Student: The target is a DUF3127 domain-containing protein from Prevotellaceae: MQNFKVAKLLPAQSGVSQKDGRPWKSREVILEAVQNAIHPDRFVARLFGDAVDKFTAQEGDTIAVGLYHKVREYNGRYYGETSIVDFAQGQAQPF

The starting nanobody, numbered sequentially like the target, is: EVQLVESGGGLVQPGGSLTLSCAASGFTFRNAVRAWYRQAPGKKRELVAGIRGGVILKYMDSVKGRFTISRDNAKNSVYLQMNSLRAEDTAVYYCATHYTTIHVRESRTTPNVLWGQGTLVTVSS

This is the structural model for those sequences.
Amino acid sequence: MQNFKVAKLLPAQSGVSQKDGRPWKSREVILEAVQNAIHPDRFVARLFGDAVDKFTAQEGDTIAVGLYHKVREYNGRYYGETSIVDFAQGQAQPF
Amino acid sequence: EVQLVESGGGLVQPGGSLTLSCAASGFTFRNAVRAWYRQAPGKKRELVAGIRGGVILKYMDSVKGRFTISRDNAKNSVYLQMNSLRAEDTAVYYCATHYTTIHVRESRTTPNVLWGQGTLVTVSS
């Protein structure tokens, strides 16, 4: 997992799939590289399903995340999609 | 990657005071459990004190009233103020962070403990 700053939490979105009637949830997060730069790299990463509800980080937090980078093709054009597939958070009960 | 860096250990006389510090780098988990453990030679590592967010969870009985755990979220740090030190407090003190990793693809959570390298506290005349 890599460390990123949470630059912005976008509103959660939800609905019901037209294809199979199943509920879906997503939330976009703008992550910022921890860089010594005036304009650090930023990108959008997406949480899906139960991860939307479990993600408790706030804007300004530096968090550890595992990213999955996927390529989608549409009409001969290629689009990058990034999702958060691992994140460290909150408490175990250690004692 | 996350690292814990302990400081403040040393040699101190009985009745003296010492402040241990532990800075975490890399992430800021507001709800993680931060804790101090200690291990004297030939003994098992034992919990000294634990804190979650700003709420103190536990002190071991022998340190109650003498030790205070505190947390500074802005500095991502936890502290152990040790007063009225006794020879039996001599040990290596370890900072620990208890957290959970969420594995979205596997619908699984994994408990984790991150340990510091330890800082030696010696209470001796």

Nothing here is measured; all structures and effects on binding are computed predictions.

Binder Asn31 in CDR1 grazes target Gly90 and Gln91. What is the expected outcome of Asn31Gln?

Tutor: Probably unchanged binding. The longer amide only brushes Gly90, and binder Thr28 loses its hydrogen bonds to target Thr62. The start remains the incumbent, the best design so far, on which the next substitution is made.

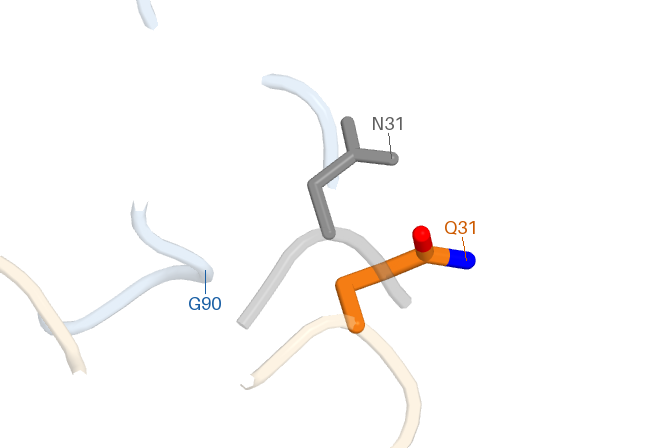
Asn31Gln near target Gly90, with the old side chain gray, the new one orange and target residues blue. Throughout, dashed lines are the polar contacts of just the one model drawn; the description keeps to bonds found in a majority of the models.

Student: Binder Arg105 in CDR3 rests against target Val85. Arg105Val: good idea or bad?

Tutor: Neither, really; predicted binding holds steady. Valine hardly reaches Val85, suggesting that arginine's packing is dispensable.

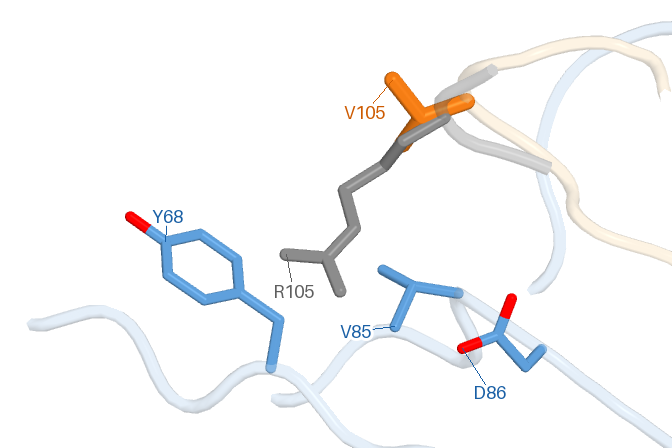
Arg105Val with target Tyr68, Val85 and Asp86.

Student: Binder Thr28 hydrogen-bonds to target Thr62's backbone through both backbone and side chain. Should Thr28Ser enhance or reduce affinity?

Tutor: It is expected to do neither. Only the backbone pairing survives, so the side-chain bond seems to matter little.

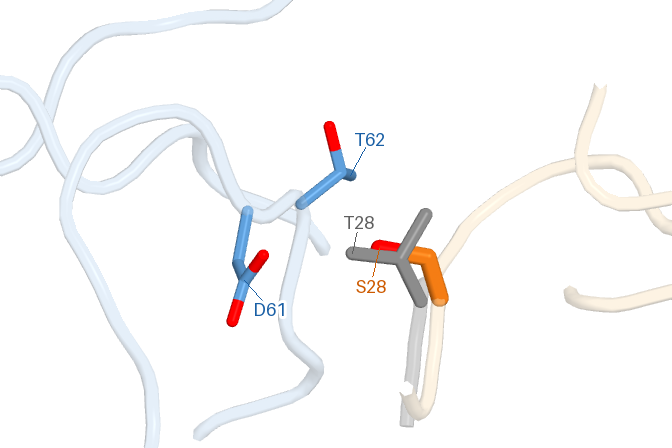
Thr28Ser beside target Asp61 and Thr62.

Student: Binder Gly26's backbone hydrogen-bonds to target Asn3. What is expected from Gly26Glu?

Tutor: Probably unchanged binding. Glutamate merely skims Asn3, and binder Thr28's backbone pairing goes too, so this edge of the interface appears forgiving.

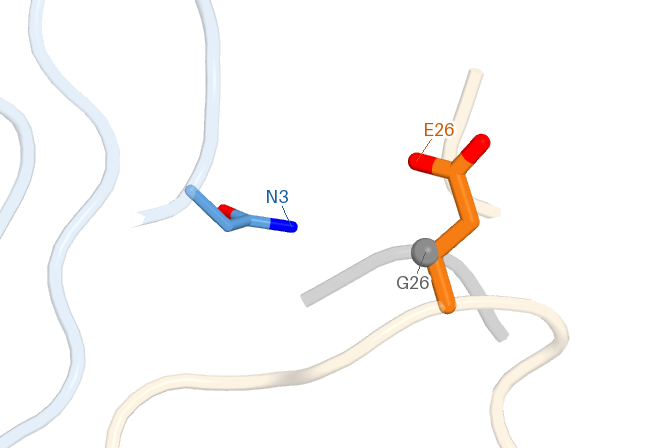
Gly26Glu near target Asn3, with the old binder laid onto the new pose.

Student: Binder Phe29 lies against target Ala88 and Gln89. Is Phe29Tyr a good idea or a bad one?

Tutor: Neither; modelled binding stays level. Tyrosine lies against target Ile63, Ala64 and Ala88, apparently trading one patch for a comparable one.

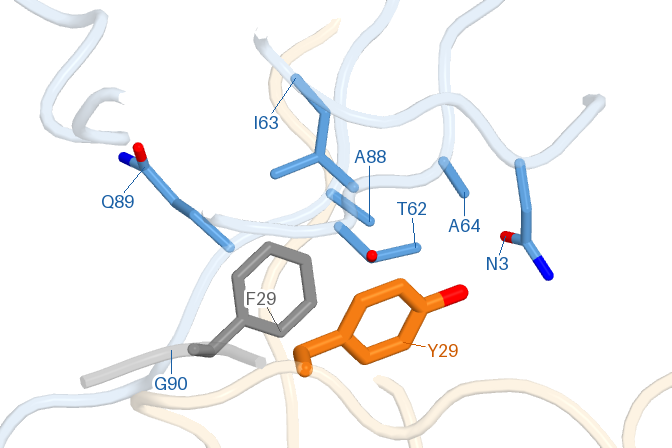
Phe29Tyr among target Ile63, Ala64, Ala88 and Gln89.

Student: Binder Ala32 just reaches target Gly90. Is Ala32Ser likely to be enhancing or reducing?

Tutor: Neither is expected. The hydroxyl finds no partner, contact with Gly90 stays faint, and binder Arg30 lets go of target Gln58.

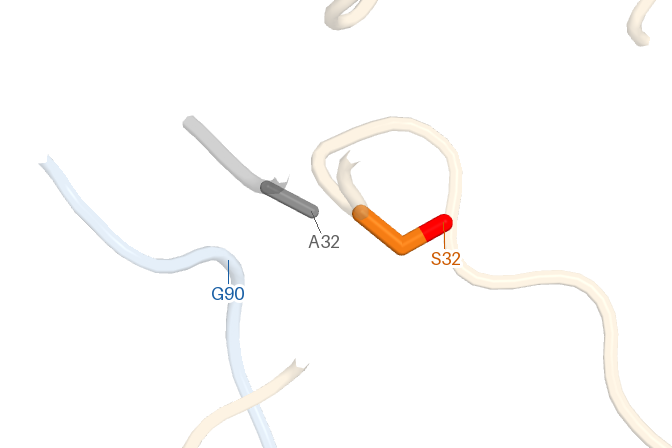
Ala32Ser beside target Gly90.

Student: Back to binder Thr28 and its bonds to target Thr62. What outcome is expected for Thr28Asp?

Tutor: Probably no change in binding. Aspartate leans on Thr62 and, like serine, keeps the backbone pairing, which needs no particular side chain. Binder Ile102 gains target Lys54, while binder Arg30 loses target Gln58.

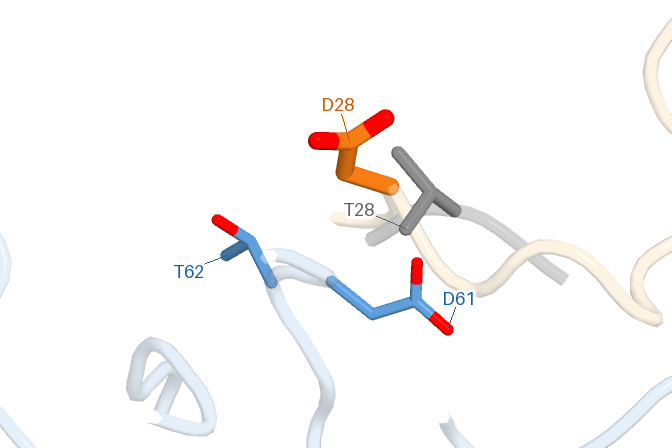
Thr28Asp with target Asp61 and Thr62.

Student: Binder Pro111 in CDR3 has no lasting target contact. Pro111Arg: good or bad?

Tutor: Neither, by prediction. Arginine brushes target Gln91, Gln93 and Pro94, perhaps too lightly to matter.

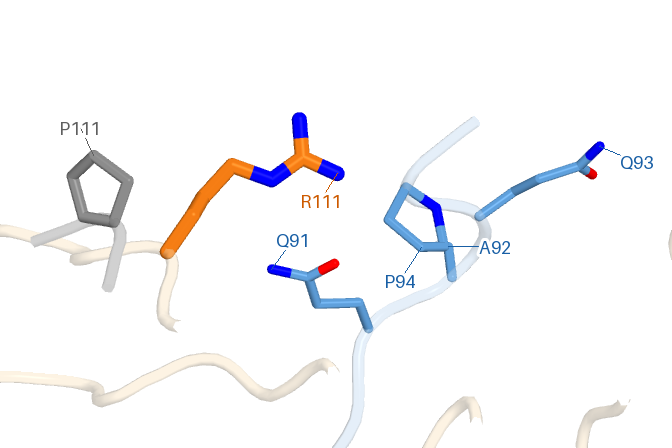
Pro111Arg near target Gln91, Gln93 and Pro94.

Student: Binder Thr101 sits against target Met1. Should Thr101Ser raise or lower affinity?

Tutor: It is expected to do neither. Without the methyl group, only glancing contacts with target Met1, Phe87 and Ala88 remain, so that packing seems minor.

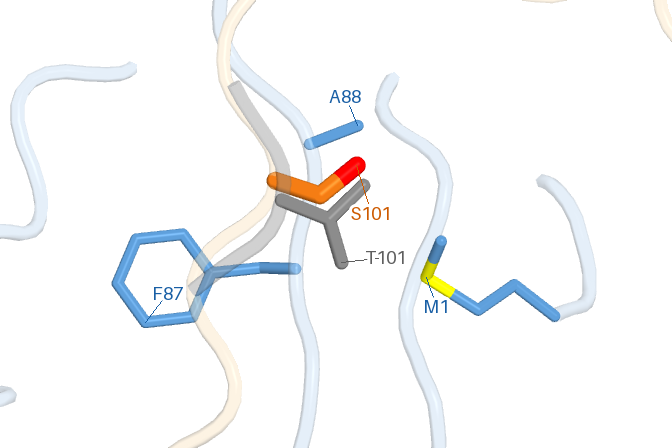
Thr101Ser with target Met1, Phe87 and Ala88.

Student: What is expected if that same threonine beside Met1 grows instead, in Thr101Lys?

Tutor: Probably unchanged binding. Lysine contacts target Met1 and Asp86 without forming a salt bridge. Binder His103 loses its hydrogen bond to Asp86, possibly cancelling any gain.

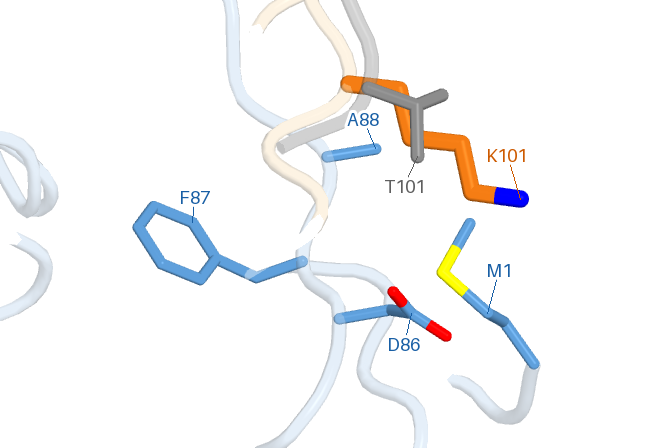
Thr101Lys near target Met1 and Asp86.

Student: Binder Arg52 in CDR2 grazes target Gln91. Is Arg52Lys good or bad for binding?

Tutor: Neither; computed binding holds. Lysine hydrogen-bonds to Gln91's backbone, but that may only repay the cost of restraining a flexible, well-hydrated side chain.

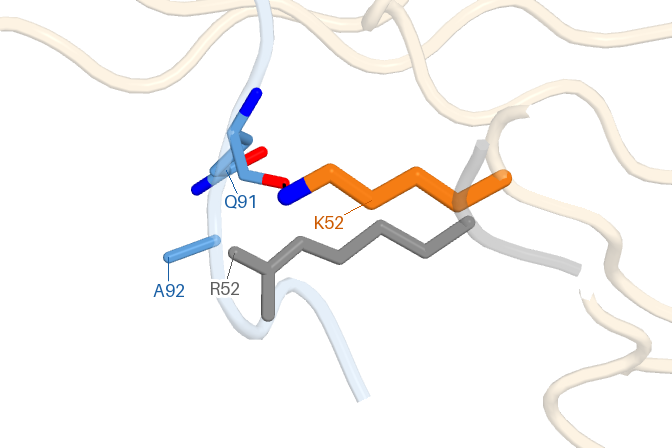
Arg52Lys beside target Gln91 and Ala92.

Student: Binder Thr100 in CDR3 pairs backbones with target Gln89. Would Thr100Phe enhance or reduce affinity?

Tutor: Neither is predicted. The pairing persists and the ring settles on target Gln91, a polar neighbour that may offer it little reward.

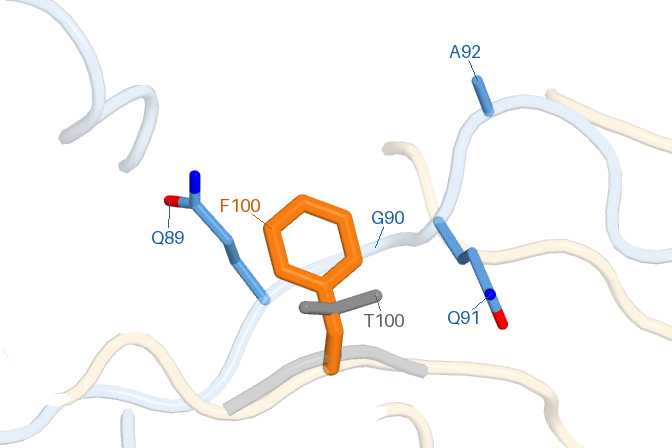
Thr100Phe along target Gln89 to Ala92.

Student: Binder Ala32 still has only faint contact with target Gly90. What is the likely outcome of Ala32Val?

Tutor: Predicted binding is about the same. Valine fits more closely against Gly90, but presumably buries little extra surface. The starting design is still the incumbent.

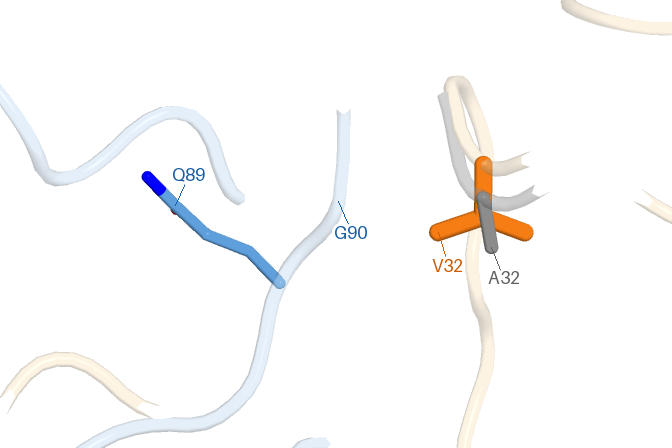
Ala32Val with target Gln89 and Gly90.

Student: Binder Val33 in CDR1 nestles against target Pro94 and Phe95. Val33Thr: good idea or bad?

Tutor: Good idea; predicted affinity rises, and this design becomes the incumbent. Threonine keeps that packing, hydrogen-bonds to the backbone of target Gln91 and Ala92, and pairs its own backbone with Gln91. Binder His98 also pairs with Gln91, and binder Phe29 and Ala32 close on target Gly90, though binder Thr28 loses its side-chain bond.

Threonine has nearly valine's shape, with a hydroxyl replacing one methyl. It probably preserves the fit while giving partners to backbone groups in the target's C-terminal tail.

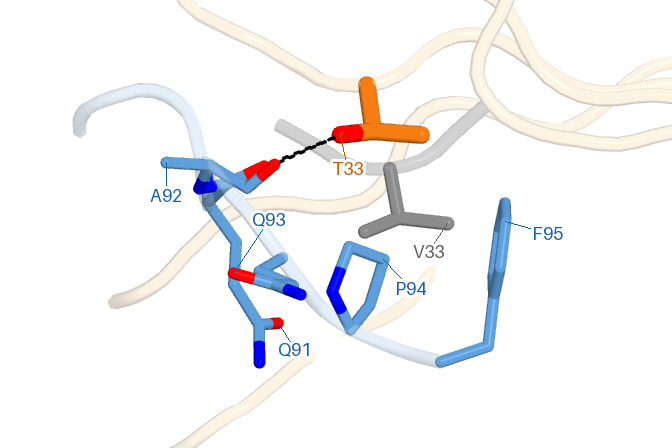
Val33Thr against target Gln91, Ala92, Pro94 and Phe95.

Student: With Thr33 carried forward, binder Thr100 pairs with target Gln89 and leans on Gln91. Is Thr100Glu expected to be enhancing or reducing?

Tutor: Expected to be enhancing, so the incumbent now carries both substitutions. Glutamate keeps the backbone pairing and adds a side-chain hydrogen bond to Gln89. Binder Arg52 gains a bond to target Ala92's backbone, while binder Thr28, Leu57 and Tyr99 loosen from target Thr62, Phe95 and Ala88, respectively.

A longer hydrogen-bond acceptor plausibly suits this glutamine. Phenylalanine makes no such bond, though that design lacks Thr33, so the comparison is imperfect.

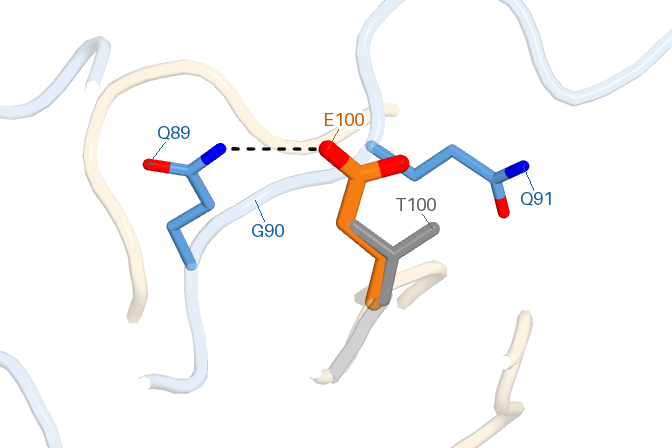
Thr100Glu with target Gln89, Gly90 and Gln91.

Student: Binder Tyr99 now skims target Ala88 through Gln91. What is expected from Tyr99Phe?

Tutor: Probably unchanged binding. The ring still brushes Gln89 through Gln91, so the hydroxyl looks unnecessary. Binder Leu57 returns to target Phe95.

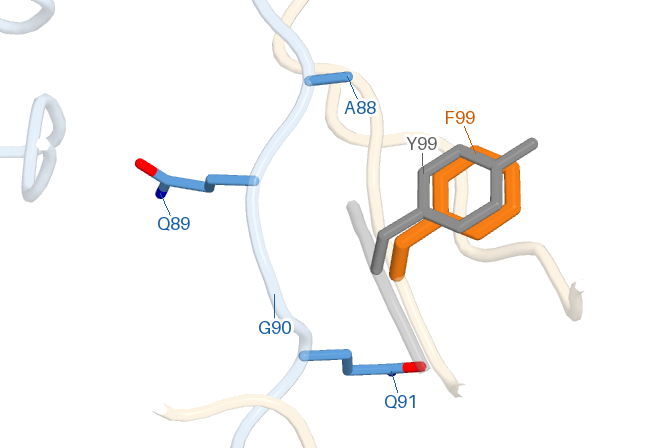
Tyr99Phe along target Ala88 to Gln91.

Student: In the incumbent, binder Thr28 has no consistent target contact. Thr28Asn: good idea or bad?

Tutor: Bad idea; predicted binding drops, and the incumbent stays. Asparagine restores backbone pairing with target Thr62, binder Phe29 gains target Ile63, and binder Arg30 shifts its packing from target Asp61 to Gly60. That shift might cost something, but the contacts don't clearly explain the drop, especially as serine and aspartate are tolerated in the starting design.

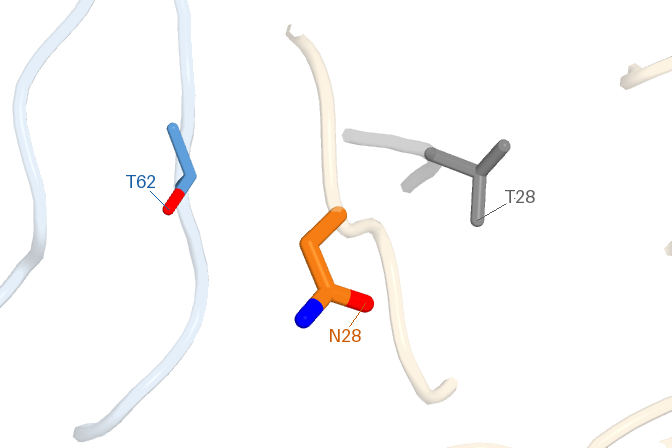
Thr28Asn beside target Thr62.

Student: Binder Ile102 in CDR3 sits among target Lys54, Phe87 and Gln89, pairing backbones with Phe87. Should Ile102Tyr enhance or reduce affinity?

Tutor: It is expected to do neither. Tyrosine keeps the pairing and most of the packing, exchanging Gln89 for target Ala51, and binder Thr28 regains its bonds to target Thr62. Either bulky side chain seems to cover this surface adequately.

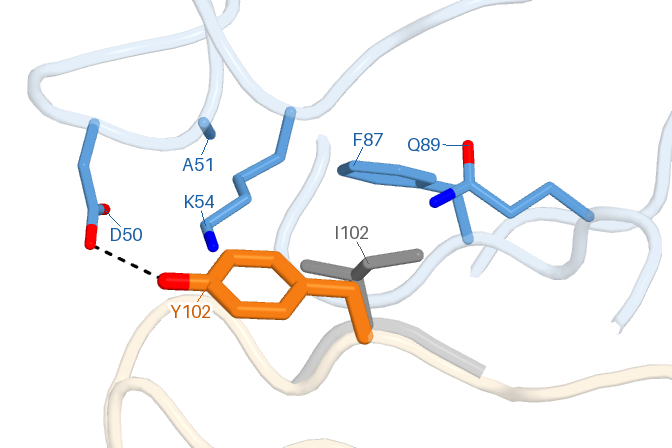
Ile102Tyr among target Ala51, Lys54, Phe87 and Gln89.

Student: Which design is best overall?

Tutor: The one with Val33Thr and Thr100Glu, predicted to be far better than the start, with a confidently modelled interface: EVQLVESGGGLVQPGGSLTLSCAASGFTFRNATRAWYRQAPGKKRELVAGIRGGVILKYMDSVKGRFTISRDNAKNSVYLQMNSLRAEDTAVYYCATHYETIHVRESRTTPNVLWGQGTLVTVSS

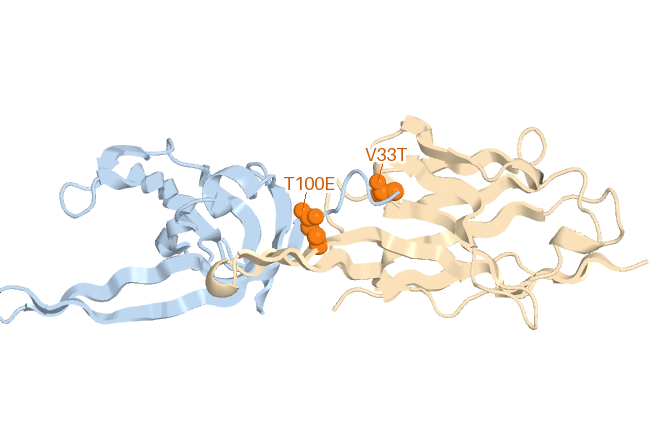
The final complex, target pale blue and binder pale orange, with the Val33Thr and Thr100Glu side chains as orange spheres.

Student: So what does this target want from a binder?

Tutor: The predictions favor a binder that satisfies its backbone. Binder His98, Glu100, Ile102 and Val104 pair with target Gln91, Gln89, Phe87 and Val85, respectively, like a neighbouring strand. Packing surrounds those bonds: an aromatic ring at binder position 29 covers target Ala88, a bulky residue at 102 joins Val104 over target Phe87, and binder Leu47, Lys58 and His98 gather around target Phe95. Binder Arg30 adds a salt bridge to target Asp61.

The favored additions are well-placed polar groups: a small, branched hydroxyl side chain at binder position 33 for the tail's backbone, and a long acceptor at 100 for target Gln89. The predictions argue against asparagine at binder position 28, and offer no reward for extra bulk at 26, 31, 32, 101 or 111. Avoid counting every new contact as a gain; the modelled improvements come where side-chain hydrogen bonds accompany backbone pairing along target Gln89 to Ala92.